# Fitting an antibody Fv to an archaeal glycogen-binding domain

A histidine flanked by two glycines is the landmark of this site, which also includes tryptophans, tyrosines and acidic loop residues. The target is the AMP-activated protein kinase glycogen-binding domain-containing protein of a Thermoplasmatota archaeon.

Target sequence: MGRKGYKMKEDTVVFILEDHLDADEVFVVGNFMGWESGEKDWRMELVDGHWELEVEKDRLSGGFDEFTFVVDGEWLDADKDAENVNYCAGHGYRYVIE

Starting Fv: VH: EVQLVESGGGLVQPGGSLRLSCAASGFTFRSYIDHWVRQAPGKGLEWVASIYVNYGDTYYADSVKGRFTISADTSKNTAYLQMNSLRAEDTAVYYCARDSGINMEYWGQGTLVTVSS VL: DIQMTQSPSSLSASVGDRVTITCRASQRVNRNDEVAWYQQKPGKAPKLLIYSNSRLLSGVPSRFSGSRSGTDFTLTISSLQPEDFATYYCQQYGYGPQLTFGQGTKVEIK

Structure prediction before any mutation:
């Protein structure tokens, strides 16, 4: 149990997906970029056994943010056992940044 | 081509039961939410129930709790709405809709349920 | 429970007019409250137009737009076309398991 999907640094946020290592492409989607799948700036890179994307904090909305991952065109459910997960009938399980 | 097709609507007496089906085809997403949304004749849209298919979590509008059960059989790509203890106010066209991450992007054409003595 | 009060309930307008439809949420849950807009023509299933308050679904004409100010959500059609004759619904879906549709706004073309 604990927070999943990201690490907060001083000036950046690092999105992390530790699964789906055989995927061709993984994207971050969230309220801060309008939930648009396949956006170039939100494509993750496979680094040392996990998917990773580091962005400046000013790319976020600066408050309560929600996100998930899209793996080869499929939207992932956030891990509902994690501490930082919301459910919305329109969007399913999503990770929370606060 | 993606498609949702509802079936199972019909005429039923108050207190009766009916089961609706929503057959899906052409979808490749493994994570999605199926919804039932109804529309009484001449009225607006009313959300009825949702199932988060991957986890089996279900959610209901207060007006149907205890009487309706949503379920899914992923091996048949089909969602169901079991409607028990039907009332006249349940008369509506019932749509199924699928949310693959944006909102209810995909809709069937609806099946009519008439509850009348 | 969040109620969505949609106004007006109906309107008549000429081709080329700017049309505005408003939904008001009964309360604000958090800053990520989200609204979708649907179009429904007689005898047809609803069609999603806008999600996340302002994002157009692919294939939706650019004359449609959505915006938010506090608990007020607005659908705008910048230049009404004959094919826009329909009923429009807002739908709140931002936080929690309940979904709520507005009552609908019927748009009639003169």
């Amino acid at each position: 149990m604990g927070r999943k999907g990201y690490k907060m640094k001083e000036d950046t946020v690092v999105f992390i997906l530790e699964d789906h290592l055989d995927a061709d492409e993984v994207f971050v989607v969230g309220n801060f970029m309008g939930w648009e799948s396949g956006e170039k700036d939100w494509r993750m890179e496979l680094v040392d056994g996990h998917w990773e994307l580091e962005v400046e904090k000013d790319r976020l909305s600066g408050g309560f943010d929600e996100f998930t991952f899209v793996v080869d065109g499929e939207w992932l459910d956030a891990d509902k056992d994690a501490e930082n997960v919301n459910y919305c009938a329109g969007h399913g399980y999503r990770y929370v940044i606060e | 081509e993606v498609q949702l097709v509802e079936s199972g609507g019909g005429l039923v007496q108050p207190g009766g039961s009916l089961r609706l089906s929503c057959a899906a085809s052409g979808f490749t997403f493994r994570s999605y939410i199926d919804h039932w949304v109804r529309q009484a004749p001449g009225k607006g849209l009313e959300w009825v129930a949702s199932i988060y298919v991957n986890y089996g979590d279900t959610y209901y509008a207060d007006s149907v709790k205890g009487r309706f059960t949503i379920s899914a059989d992923t091996s048949k790509n089909t969602a169901y709405l079991q409607m028990n203890s039907l009332r006249a106010e349940d008369t509506a066209v019932y749509y199924c809709a699928r949310d693959s991450g944006i909102n209810m992007e995909y809709w069937g054409q609806g099946t009519l349920v008439t509850v009348s003595s | 429970d969040i109620q969505m009060t949609q106004s007006p309930s109906s309107l008549s307008a000429s081709v080329g007019d700017r049309v505005t439809i408003t939904c008001r949420a009964s309360q604000r849950v958090n800053r990520n409250d989200e609204v979708a807009w649907y179009q429904q023509k007689p005898g047809k299933a609803p069609k999603l137009l806008i999600y996340s308050n302002s994002r157009l679904l692919s294939g939706v004409p650019s004359r449609f737009s959505g915006s938010r100010s506090g608990t007020d959500f607005t659908l705008t059609i910048s230049s009404l076309q004959p094919e826009d004759f329909a009923t429009y619904y807002c739908q709140q879906y931002g936080y929690g398991p309940q979904l709520t549709f507005g009552q609908g706004t019927k748009v009639e073309i003169k």

Every structure and binding verdict here is computed rather than measured. Binder residues are marked VH or VL and numbered sequentially along each chain; unmarked residues are the target's. Each round mutates the parent, meaning the best design so far.

## Round 1: VL Leu99Ile

Against the parent, VL Leu99Ile likely loses on binding. The CDR-L3 leucine rests against Ala89, while the isoleucine variant has no reliable modelled placement. Branching nearer the backbone may fit this spot poorly, and leucine stays.

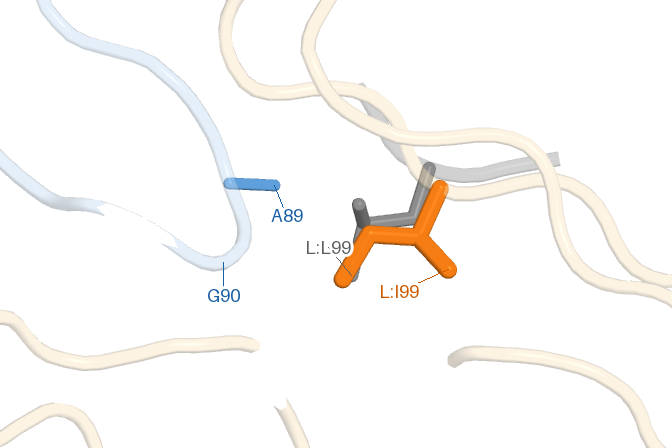
VL Leu99Ile beside Ala89 and Gly90, with the old side chain gray, the new one orange and target residues blue. Only one of the repeated predictions is pictured each time, with dashes for its possible hydrogen bonds; the text follows the consensus of the predictions, so the two can differ.

## Round 2: VH Phe29Thr

According to the prediction, VH Phe29Thr binds worse than the parent. The CDR-H1 phenylalanine only grazes Gly73 and Glu74, and the variant's pose is uncertain, so contacts do not explain the loss. Phenylalanine is kept.

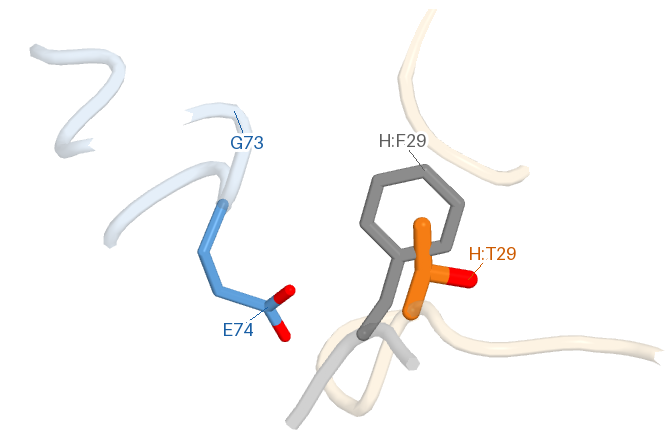
VH Phe29Thr near Gly73 and Glu74.

## Round 3: VH Tyr52Asp

When you put in VH Tyr52Asp, predicted affinity rises, making this the new parent. The CDR-H2 tyrosine hydrogen-bonds to Asp77 and lies against Asp77, Tyr87, Gly92 and Tyr93. Aspartate keeps only the Tyr93 packing and brings a like charge close to Asp77, which looks unfavorable.

The benefit may come from the surroundings resettling. VH Ile102 reaches Trp75, VH Tyr55 hydrogen-bonds to the Lys80 backbone, and VH Ser31 trades its Asp77 bond for a backbone bond to Glu74, although VH Ile33 and VH His35 leave Ala89.

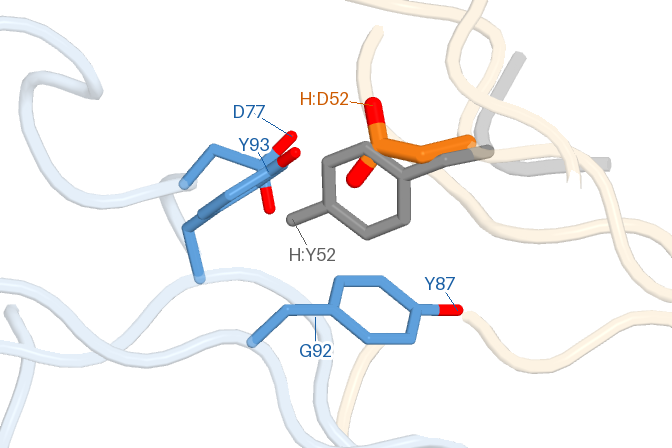
VH Tyr52Asp with Asp77, Tyr87, Gly92 and Tyr93.

## Round 4: VH Tyr55His

One would expect VH Tyr55His to bind far more weakly than the parent. This CDR-H2 tyrosine lies across Asp77, Lys80 and Tyr93 and hydrogen-bonds to the Ala78 and Lys80 backbones. Histidine yields no dependable pose; plausibly its shorter reach cannot cover those contacts. Tyrosine stays.

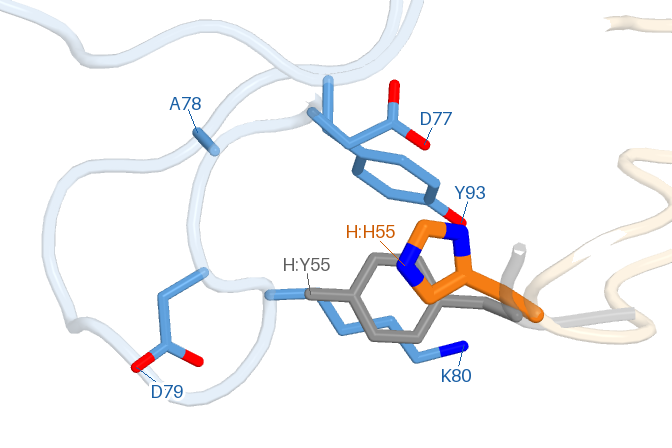
VH Tyr55His among Asp77, Ala78, Lys80 and Tyr93.

## Round 5: VL Ser52Trp

If VL Ser52Trp is introduced, binding is predicted to weaken sharply, so serine remains. It sits in CDR-L2, just brushing Gly34 and Trp35. The variant cannot be placed with confidence, perhaps because that gap has no room for an indole.

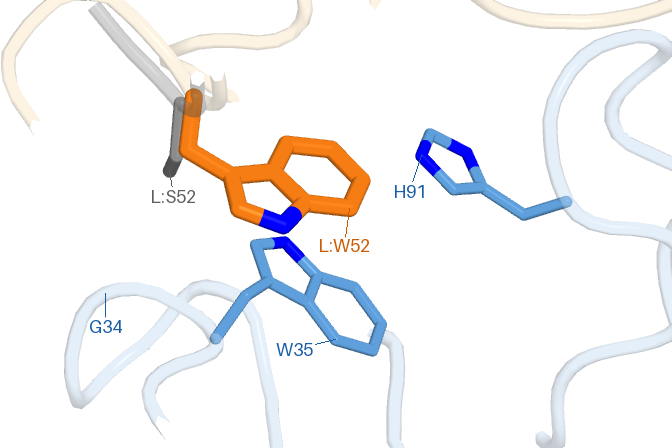
VL Ser52Trp near Gly34, Trp35 and His91.

## Round 6: VH Gly101Leu

VH Gly101Leu likely beats the parent on binding and is carried forward. The CDR-H3 glycine offers backbone hydrogen bonds to His91 and Arg94, whereas leucine nestles against Trp75, Leu76, Asp77 and His91. Burying this surface probably outweighs the loss of those bonds and of three other contacts: VH Ser31 with Glu74, VH Asp52 with Tyr93, and VH Asn54 with Asp77.

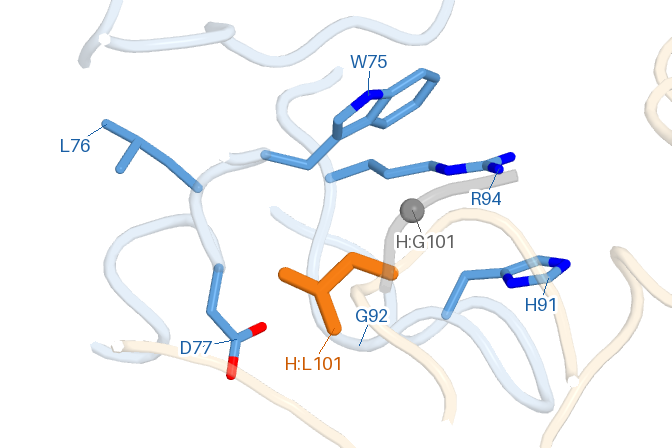
VH Gly101Leu with Trp75, Leu76, Asp77, His91 and Arg94.

## Round 7: VH Ile33Ser

The prediction has VH Ile33Ser binding far worse than the parent. By now this CDR-H1 isoleucine presses against Tyr87, Gly90 and His91. Small, polar serine would presumably leave that surface uncovered, though the variant has no trustworthy pose to inspect. Isoleucine is retained.

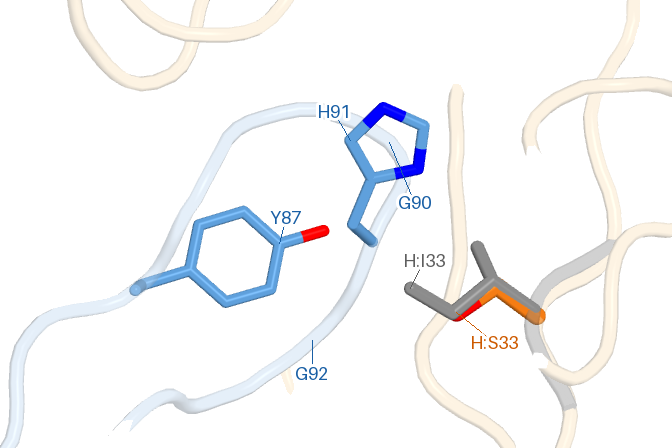
VH Ile33Ser laid onto the parent's pose, near Tyr87, Gly90 and His91.

## Round 8: VH Tyr55Ala

With VH Tyr55Ala in the binder, modelled affinity falls. Alanine still touches Tyr93 and makes a backbone hydrogen bond to Lys80, and the VH Leu101 backbone gains a bond to His91. That apparently cannot replace the ring's packing on Asp77 and Lys80 or the bond to Ala78, so tyrosine stays.

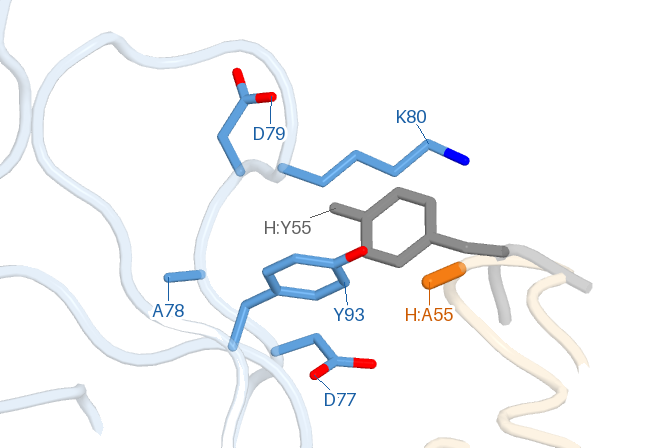
VH Tyr55Ala beside Asp77, Ala78, Lys80 and Tyr93.

## Round 9: VH Ile33Thr

Expect VH Ile33Thr to bind more weakly than the parent, which stands. Threonine keeps the branched shape but only skims Tyr87, where isoleucine covers Tyr87, Gly90 and His91. VL Ser52 also leaves Trp35, while VL Glu34 moves away from the like-charged Glu66. Together with serine's result, this suggests the position needs nonpolar bulk.

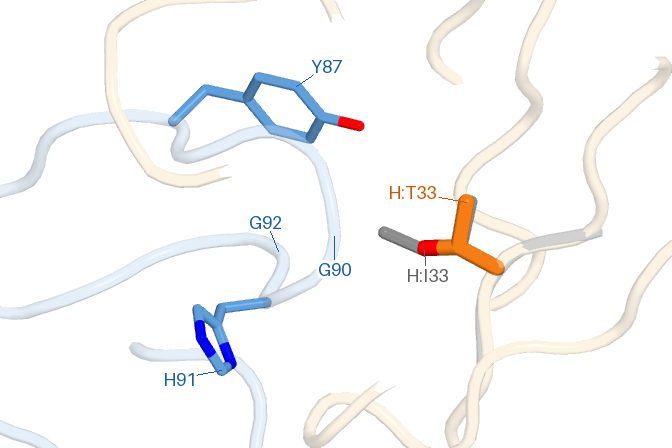
VH Ile33Thr facing Tyr87, Gly90 and His91.

## Round 10: VH Asp99Tyr

If VH Asp99Tyr goes in, computed binding weakens. In CDR-H3, aspartate's hydrogen bond to His91 gives way to tyrosine packing against Gly90. VH His35 regains Ala89, VH Asn54 regains Asp77, and the VH Leu101 backbone bonds to His91. However, VH Phe29 and VH Arg30 lose their packing and salt bridge with Glu74, and VH Leu101 leaves Leu76. The trade seems unfavorable, and aspartate stays.

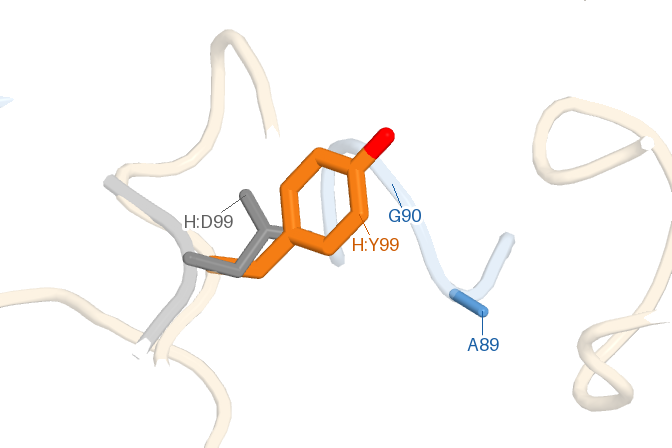
VH Asp99Tyr by Ala89 and Gly90, with the parent laid onto the new pose.

## Round 11: VL Asn32Ile

Against the parent, VL Asn32Ile likely ties on binding and is not adopted. The CDR-L1 asparagine hydrogen-bonds to Asn31 and the Phe64 backbone. Isoleucine makes no lasting contact, and the VH Arg30 salt bridge to Glu74 also goes. These polar contacts may be worth little more than the bonds to water they replace.

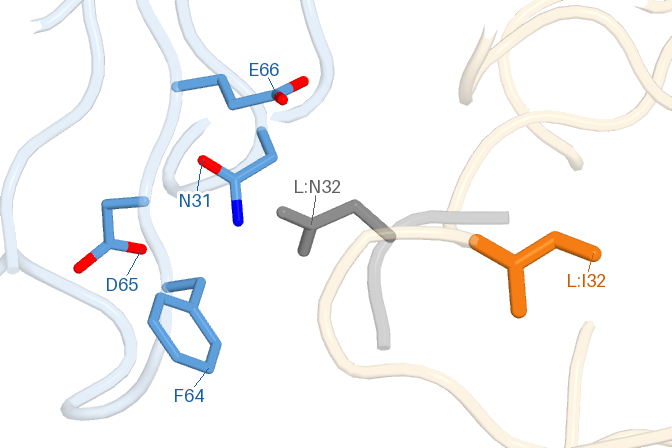
VL Asn32Ile near Asn31, Phe64 and Glu66.

## Round 12: VL Tyr93Ser

VL Tyr93Ser is predicted to bind better than the parent, and replaces it. The CDR-L3 tyrosine leans on His91, whereas serine hydrogen-bonds to it and touches Ala89. VH Ile102 also picks up Trp35. A short hydroxyl side chain may suit the histidine better while letting neighboring loops approach.

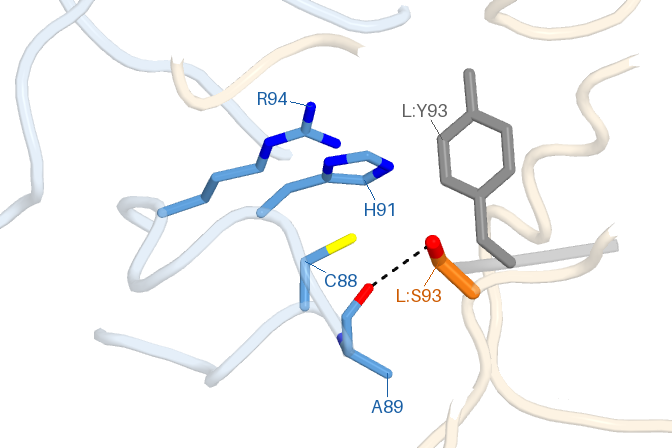
VL Tyr93Ser with Cys88, Ala89, His91 and Arg94.

## Round 13: VL Leu99Tyr

Put in VL Leu99Tyr and predicted affinity drops steeply. Leucine, which is kept, now sits against Gly90, essentially on the target's backbone. The variant has no convincing pose, possibly because a long, rigid ring crowds that close approach.

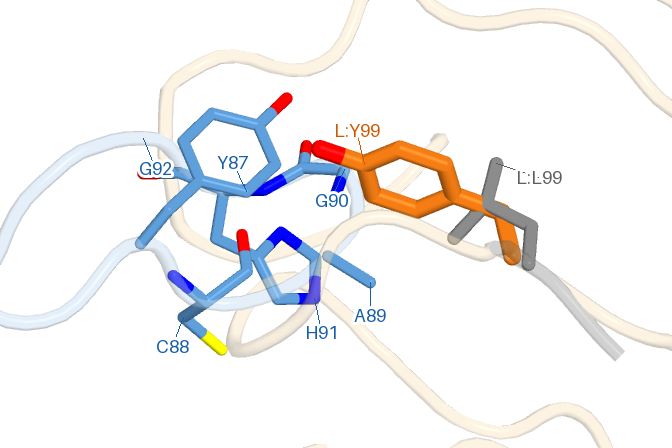
VL Leu99Tyr laid onto the parent's pose, near Ala89, Gly90 and His91.

## Round 14: VL Leu99Trp

One would expect much weaker binding from VL Leu99Trp than from the parent. Again, no reliable arrangement replaces leucine's contact with Gly90, and leucine stays. Since equally sized isoleucine also loses, shape probably matters here as well as volume.

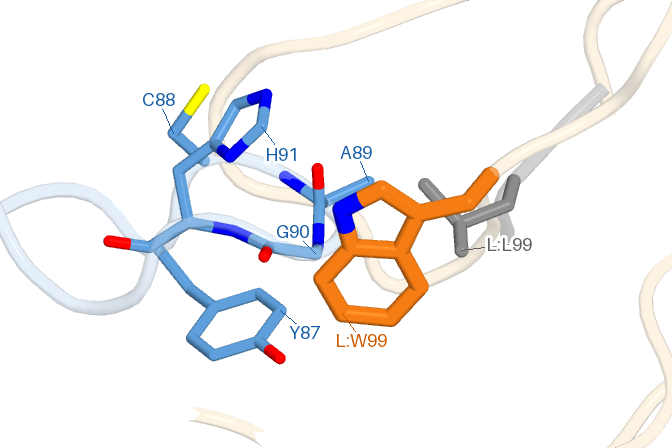
VL Leu99Trp laid onto the parent's pose, near Tyr87, Ala89 and Gly90.

## Round 15: VL Arg55Asn

If VL Arg55Asn is introduced, modelled binding improves, giving a new parent. The CDR-L2 arginine lies against Glu36 in a salt bridge, while asparagine hydrogen-bonds to the Gly34 and Trp35 backbones. VL Gly94 also gains a backbone-to-backbone bond with Ala89. These short links may be worth more than a flexible ion pair.

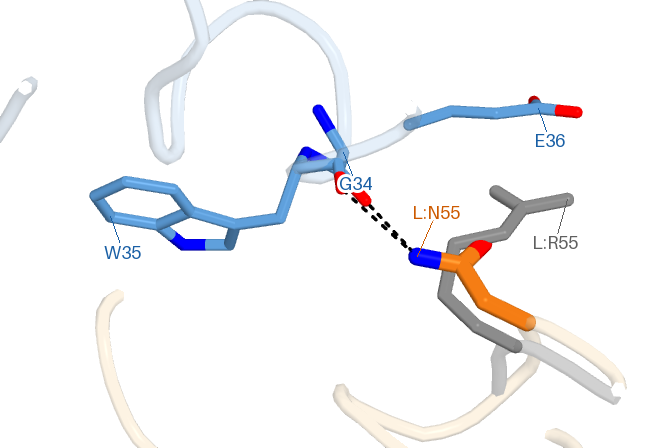
VL Arg55Asn alongside Gly34, Trp35 and Glu36.

## Round 16: VH Phe29Ser

VH Phe29Ser likely matches the parent on binding, so phenylalanine stays. Its ring now rests on Glu74, which serine scarcely reaches. The ring therefore seems dispensable here, and threonine's earlier loss may reflect its branching or the different parent.

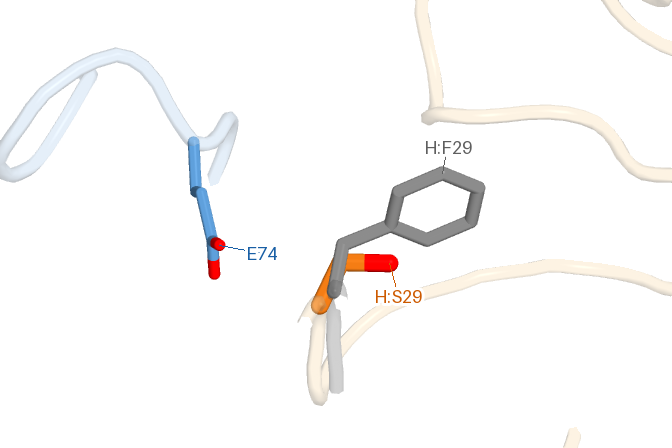
VH Phe29Ser next to Glu74.

## What this target wants

The best design carries VH Tyr52Asp/Gly101Leu and VL Arg55Asn/Tyr93Ser. It is predicted to bind far better than the start, with a confidently modelled interface.

Final Fv: VH: EVQLVESGGGLVQPGGSLRLSCAASGFTFRSYIDHWVRQAPGKGLEWVASIDVNYGDTYYADSVKGRFTISADTSKNTAYLQMNSLRAEDTAVYYCARDSLINMEYWGQGTLVTVSS VL: DIQMTQSPSSLSASVGDRVTITCRASQRVNRNDEVAWYQQKPGKAPKLLIYSNSNLLSGVPSRFSGSRSGTDFTLTISSLQPEDFATYYCQQSGYGPQLTFGQGTKVEIK

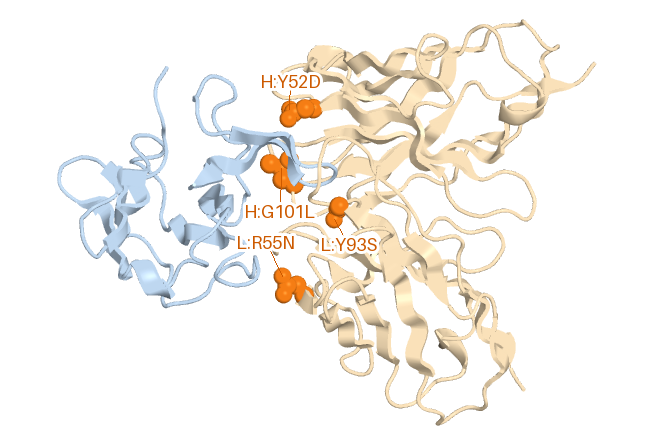
The final complex, with the target pale blue, the binder pale orange and the mutated side chains as orange spheres.

The predictions favor substantial packing from VH: Leu101 against Trp75 and His91, Ile33 against Tyr87, and Tyr55 spanning Asp77, Lys80 and Tyr93 while bonding to target backbone. They also prefer aspartate to tyrosine at VH 52, perhaps for its size rather than its charge.

From VL, they favor compact polar side chains, with VL Ser93 bonding to His91 and VL Asn55 to the Gly34 and Trp35 backbones, plus a leucine at VL 99 beside Ala89 and Gly90. VL 32 tolerates isoleucine, while VH 29 gives mixed results.

They argue against shrinking VH Ile33 or VH Tyr55, reshaping VL Leu99, and placing large aromatics at VL 52 or VL 99.